Student: How does a binder grip a site where greasy side chains lie right beside charged ones? The target is a putative quinol monooxygenase from Alphaproteobacteria, possibly a single domain of it, and the binder is a nanobody, numbered sequentially along its chain.

Target sequence: MVSLMAIIRCKPGSVETVLGALLAVGDYVKAHEAGTLDYVVIRSTDDPSILITQERFADAAAMTAHNDGDGSKAFFSATIGLLGEVTVHVGDVVNAVSAKR

Starting nanobody: QVQLAETGGGLVQPGGARTLSCAASESIDIFVFAGWYRQAPGKPRELVAEINLLGIKKYGDSLKGRFTISRDNAANTVNLQMNNLAPEDTALYYCNAILYTDDEFEDYWGQGTQVTVSS

Computed backbone of the complex, before any changes:
């Protein structure tokens, strides 16, 4: 399993538009992407202009299908010119534990 | 209307290195995808490297670890660093960019630059 984390600093005044575009990606993932196992959108509490995604894929091919797919293309078209600094890390999942609640 | 111009090709010894540069007539921050493809004689064109709007990089299966794609905003270029070159890397290398304008994704290609790895 492969994980991707994106840390997106939105340009001034853009955060709500970028957030809406990220949520639309989530809708697309739910409807179309069986290989995208988790897609979590996070708004930073310390800096509301920072949005974070935590994504988990079955394998590298599933991650590629997501990043090249129509959901991601719609995100790119909606956010051109709205993003500041973006940091992305990709890694192999070493361990995953969830407490029941 | 986007024009892409590749530079940096030429003759190189086995084990050598090359940096290819793709200069664009428009700002590279509007490229939703940018990348490098190659075509050897008698072979289909294949992906070498791609970088998207978020900076996520993708490489051809046999090319991991030897090739690195990057954007250089100061020079307005999309660059391919190639290390440890082998005769199998001999090909015409093409720059590609995909933009989103007027509700369409538009695909642009350079004319290519030849890289030749001598024996």

Tutor: It has to cover nonpolar surface without stranding charges away from water. Every structure and outcome here is computed rather than measured, with effects on binding inferred from how the predicted complexes score.

At the start, the binder's Val32 and Phe33 in CDR1 and Asn52, Leu53 and Leu54 in CDR2 surround the target's helical Phe76. Binder Ile56 reaches target Leu4, Asn67 and Val88. The target's Asp68 pairs with Lys58 but also lies near the like-charged Glu50. In CDR3, Tyr100 meets target Ser77, and Phe105 meets target Lys73.

Student: What does the first step, F33W/Y100H/F105Y, do?

Tutor: It scores far below the start, which remains the running best. The original rings lie against the target's Lys73, Phe76 and Ser77, but the variant has no reliable pose. Extra bulk or polarity could be responsible, and the edits cannot be separated.

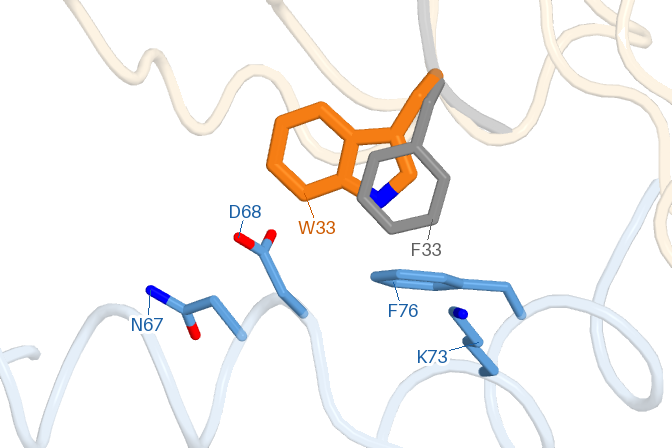
F33W laid onto the earlier pose near Lys73 and Phe76, with the old side chain gray, the new one orange and target residues blue. The close-ups each come from a single predicted structure, whose polar contacts are dashed; the description keeps to bonds found in a majority of the models.

Student: And F33Y/N52D/L54F/F105V?

Tutor: This is predicted to be strongly deleterious. Binder Leu54 normally nestles among target Phe75, Phe76 and Val86, where a rigid ring might fit poorly, and Asp52 brings charge toward Phe76. With no dependable complex, these are only guesses.

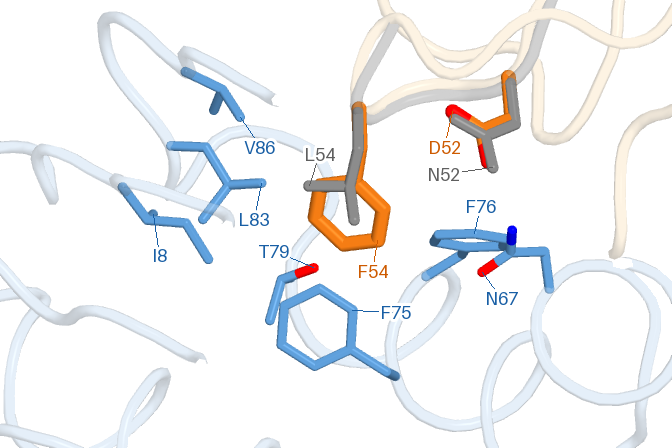
L54F and N52D overlaid on the earlier pose, near target Phe75, Phe76 and Val86.

Student: What about F33L/N52L/L54K?

Tutor: Predicted affinity decreases sharply, and again the binder's placement is uncertain. All the replaced residues touch target Phe76 in the starting design. Lys54 would put a charge in a greasy patch, a plausible cost that this step does not isolate.

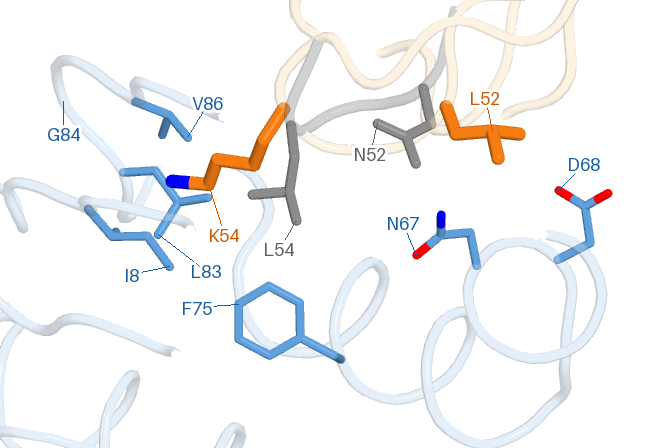
L54K and N52L overlaid on the earlier pose, near target Asn67, Phe75 and Val86.

Student: Next is D29E/G55L/Y100I/F105E, spread over all three CDRs.

Tutor: It is predicted to boost binding and becomes the running best. Glu105 forms a salt bridge with target Lys73, where phenylalanine only packed. Ile100 also rests on that lysine and makes a backbone hydrogen bond to Ser77. Leu55 reaches the target's strand residue Val86, which glycine did not, while Glu29 just grazes Lys11 and Ile80. Charge pairing and added nonpolar cover both make sense, but the credit is shared.

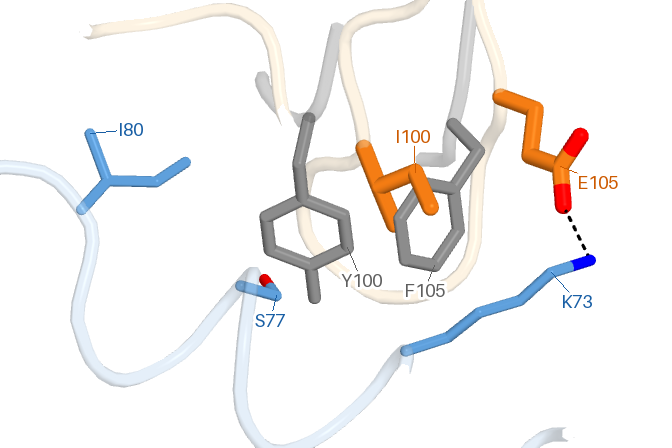
Y100I and F105E beside target Lys73, Ser77 and Ile80.

Student: Building on that, how does L53F fare?

Tutor: It ranks lower than the running best. Leucine spans the target's Phe76, Ile80 and Leu83, whereas the ring touches Phe75 and Phe76. Binder Phe33 gains Asp68, but it and Asn52 lose Phe76, and Val32 loses Ile80. The larger side chain seems to unsettle its neighbors.

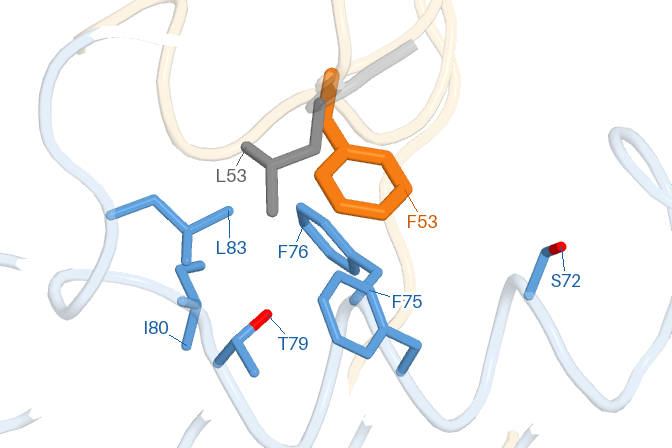
L53F among target Phe75, Phe76, Ile80 and Leu83.

Student: And V32I/N52D/L53T/T101I?

Tutor: The combination is predicted to diminish binding. Asp52 keeps target Phe76, but the shorter Thr53 gives up Ile80 and Leu83. Ile32 trades Ile80 for Lys73 and Ser77, and Ile101 loses threonine's faint touch on Ser77. The binder's Leu55 and Ile100 also lose their recently gained contacts, so the whole fit may have shifted.

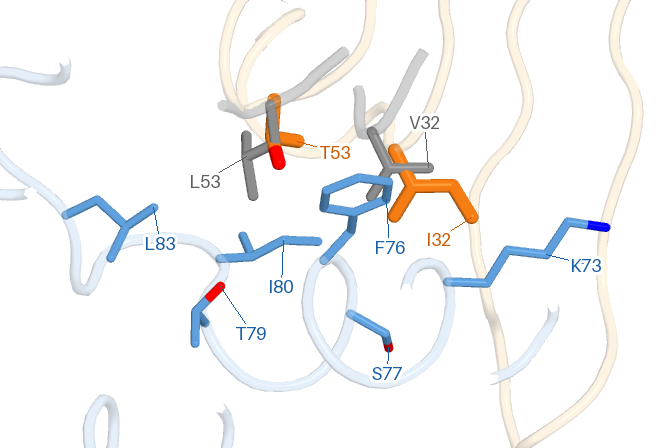
V32I and L53T near target Lys73, Phe76, Ile80 and Leu83.

Student: What happens with E105Y in CDR3?

Tutor: Predicted affinity decreases steeply. Tyrosine still lies against target Lys73 but cannot make the salt bridge. Binder Phe33 and Ile100 lose that lysine too, and the hydrogen bond from Ile100 to Ser77 disappears. The charge pair may help hold the surrounding contacts in place.

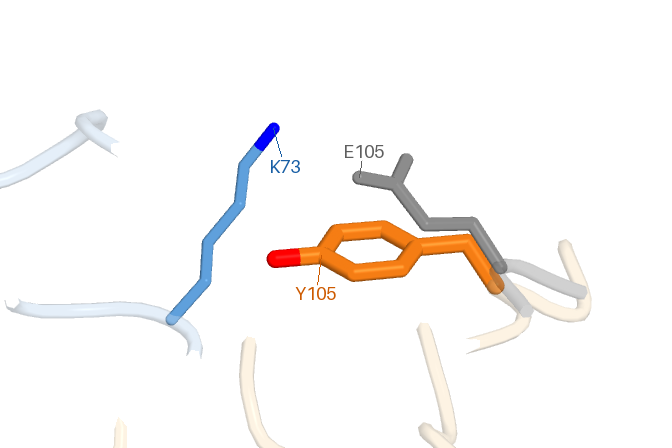
E105Y next to the target's Lys73.

Student: And E105I at the same position?

Tutor: It scores far below the running best. Isoleucine makes no lasting target contact, while binder Ile100 loses Lys73 and Leu53 loses Ile80. Since neither an aromatic nor an aliphatic group substitutes for glutamate, the negative charge is probably what matters.

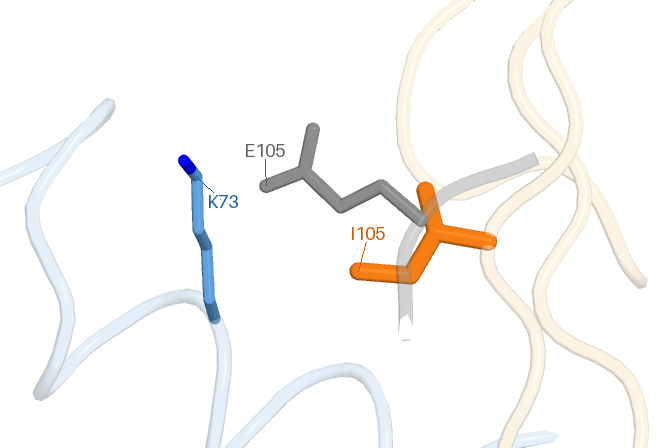
E105I with the target's Lys73.

Student: How about N52H in CDR2?

Tutor: The edit is predicted to be strongly deleterious. Asparagine sits against target Phe76, and with histidine no trustworthy pose emerges. The ring may need more room than this spot offers.

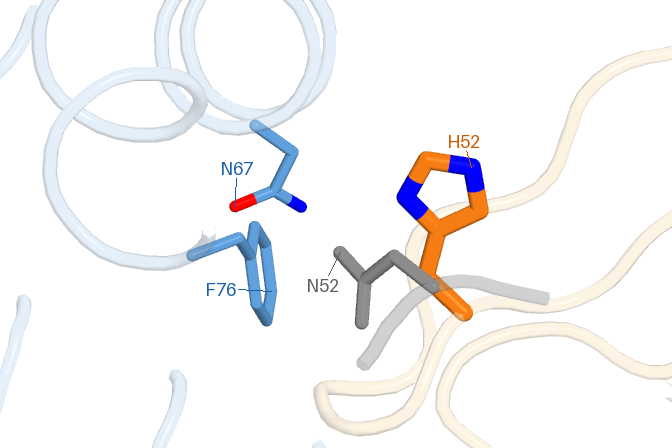
N52H near target Asn67 and Phe76.

Student: Methionine is more flexible. What does N52M do?

Tutor: It ranks far lower as well, again without a settled pose. Flexibility and greasiness do not replace asparagine's fit against target Phe76, which suggests that a longer side chain is hard to accommodate.

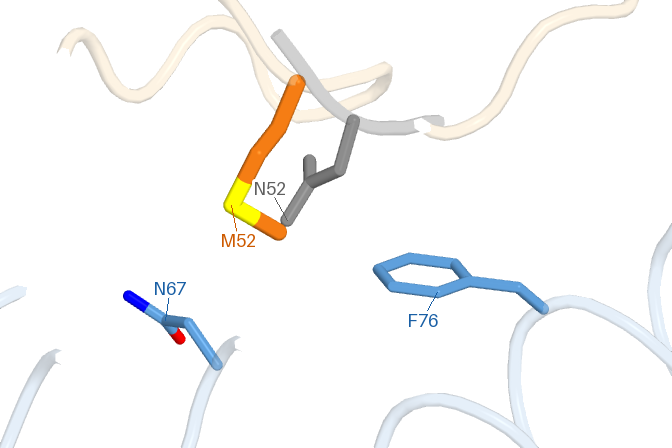
N52M beside target Asn67 and Phe76.

Student: What about V32A in CDR1?

Tutor: Predicted affinity increases, making this the running best. Alanine keeps target Phe76 but lets go of Ile80, as does binder Leu53. Meanwhile, Asp102 in CDR3 gains a backbone hydrogen bond to Ser77. Trimming the side chain may let the loops settle more comfortably on the helix, even with some packing lost.

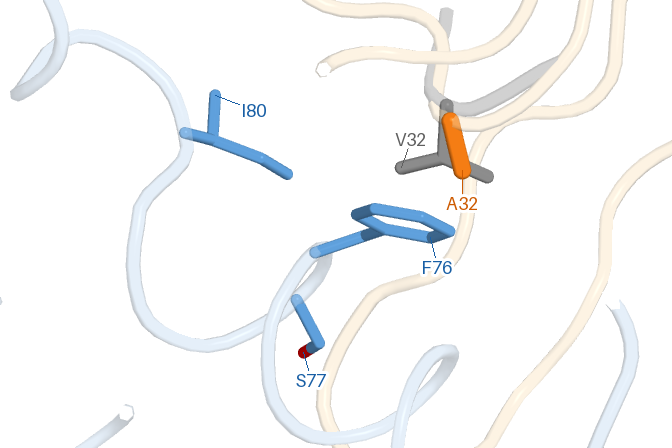
V32A near target Phe76, Ser77 and Ile80.

Student: With alanine kept, what does L99I do?

Tutor: It is predicted to be neutral, so Leu99 stays. This CDR3 leucine only brushes target Ile80, and isoleucine has no persistent contact. There seems to be little at stake at this edge.

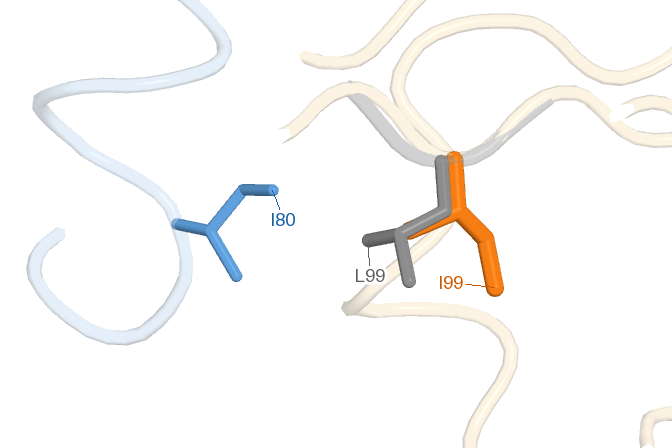
L99I with the target's Ile80.

Student: Then I28V/D102G/E104V?

Tutor: It scores above the running best and takes its place. Gly102 keeps the hydrogen bond to target Ser77, which needs only backbone. Positions 28 and 104 have no regular target contact before or after. Binder Phe33 gains Asp68, and Glu105 packs less against Lys73 while keeping its salt bridge. The contacts do not really explain the gain, though shedding acidic side chains or loosening CDR3 might contribute.

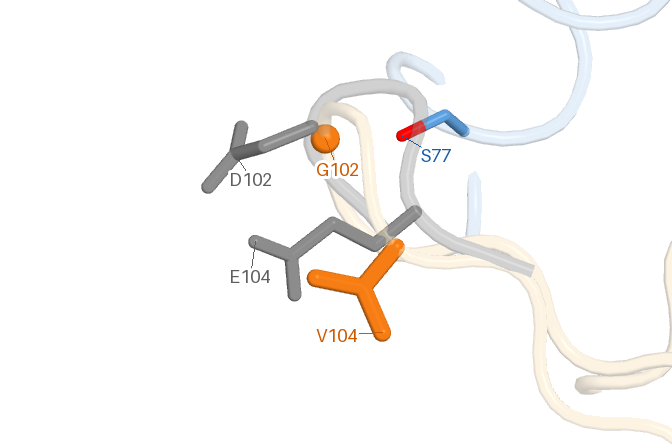
D102G and E104V with the target's Ser77.

Student: How does N52H/I56L/I100F compare?

Tutor: It is predicted to diminish binding greatly, and yields no credible pose. In the running best, Ile56 lies on target Leu4, Asn67 and Val88, and Ile100 on Lys73 and Ser77. N52H already had this effect alone, so we learn little about the other edits.

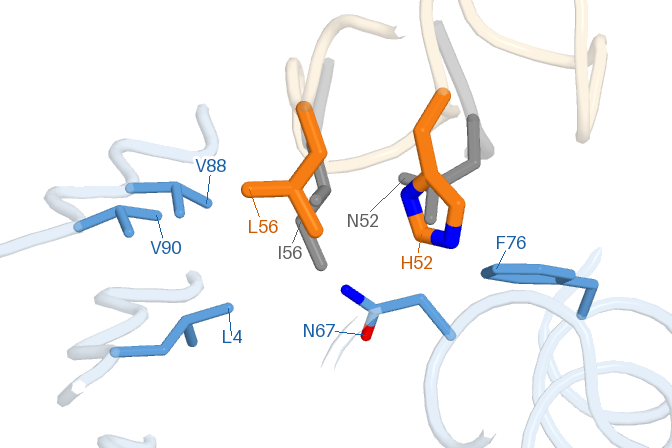
I56L and N52H near target Leu4, Asn67, Phe76 and Val88.

Student: And E29N/I30L/T101Y?

Tutor: That variant ranks lower. Asn29 loses glutamate's faint contact with target Lys11, Leu30 rests on Ile80 as isoleucine did, and Tyr101 skims Ser77 and Ile80 just like threonine. Losing an acid near a lysine could matter, but such small contact changes leave the cause unclear.

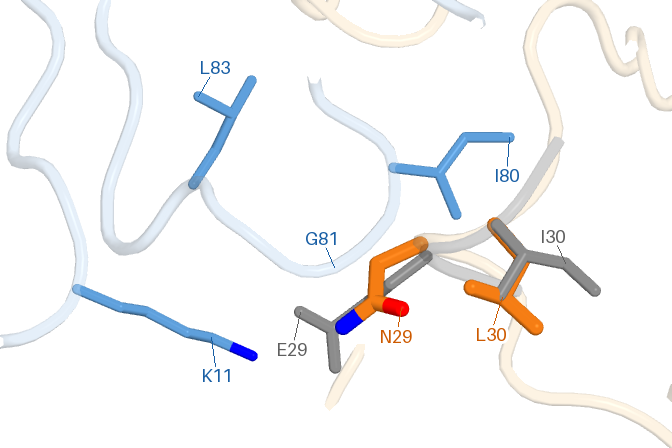
I30L and E29N near target Lys11 and Ile80.

Student: What does F33I do by itself?

Tutor: Predicted affinity decreases markedly. Phenylalanine spans the target's Asp68, Lys73 and Phe76, and isoleucine holds none of them. A new salt bridge between binder Glu29 and target Lys11 does not compensate. Being hydrophobic is apparently insufficient here without the ring's reach and flat shape.

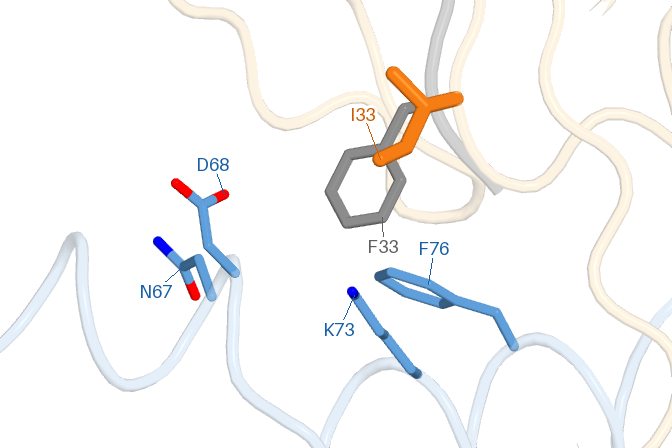
F33I among target Asp68, Lys73 and Phe76.

Student: What about F33V/L55M/I100V/E105L?

Tutor: It scores far below the running best, with no convincing pose. It removes both the Phe33 ring and the Glu105 salt bridge to target Lys73, each a costly loss in single edits. The effects of Met55 and Val100 cannot be read separately.

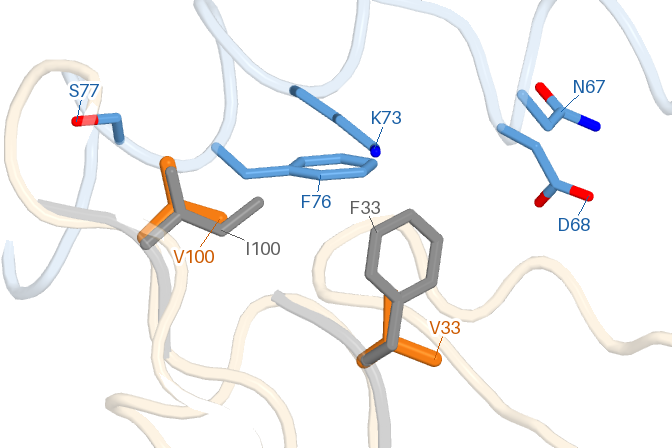
F33V and I100V overlaid on the earlier pose, near target Lys73, Phe76 and Ser77.

Student: And N52S, with a smaller side chain?

Tutor: It is predicted to be deleterious, though less so than histidine or methionine. Serine still touches target Phe76, but binder Phe33 loses Asp68. Asparagine may be just the size to support the neighboring packing without crowding it.

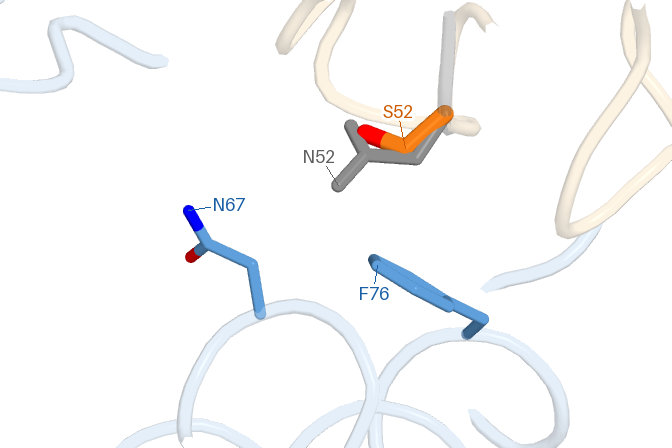
N52S near target Asn67 and Phe76.

Student: Which design is best overall?

Tutor: The one carrying I28V/D29E/V32A/G55L/Y100I/D102G/E104V/F105E. It ranks far higher than the start and has a confidently predicted interface.

Final nanobody: QVQLAETGGGLVQPGGARTLSCAASESVEIFAFAGWYRQAPGKPRELVAEINLLLIKKYGDSLKGRFTISRDNAANTVNLQMNNLAPEDTALYYCNAILITGDVEEDYWGQGTQVTVSS

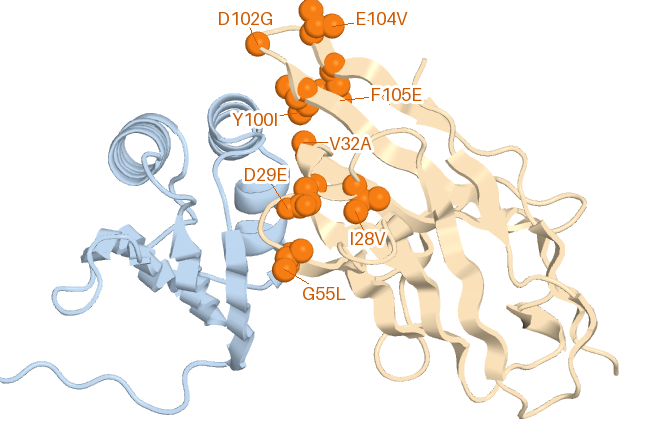
The whole final complex, with the target pale blue, the binder pale orange and side chains that differ from the start as orange spheres.

Student: So what does this target want from a binder?

Tutor: The predictions favor a closely fitted collar around target Phe76: a small Ala32, an aromatic Phe33, a compact Asn52, and leucines at 53 and 54. Aliphatic side chains extend the cover, with binder Ile30 on Ile80, Leu54 and Leu55 on Val86, and Ile56 on Leu4 and Val88, though none of these four is tested alone.

For the polar part, they favor an acid at binder position 105 facing Lys73, with Ile100 packed alongside and CDR3 backbone bonded to Ser77. Binder Lys58 pairs with Asp68 in both the starting and final designs, but neither it nor the nearby Glu50 is varied.

They disfavor removing the ring at 33 or the charge at 105, swapping Asn52 for something larger or for serine, and placing a ring at 53. Around Phe76, shape appears to count for more than added hydrophobic bulk.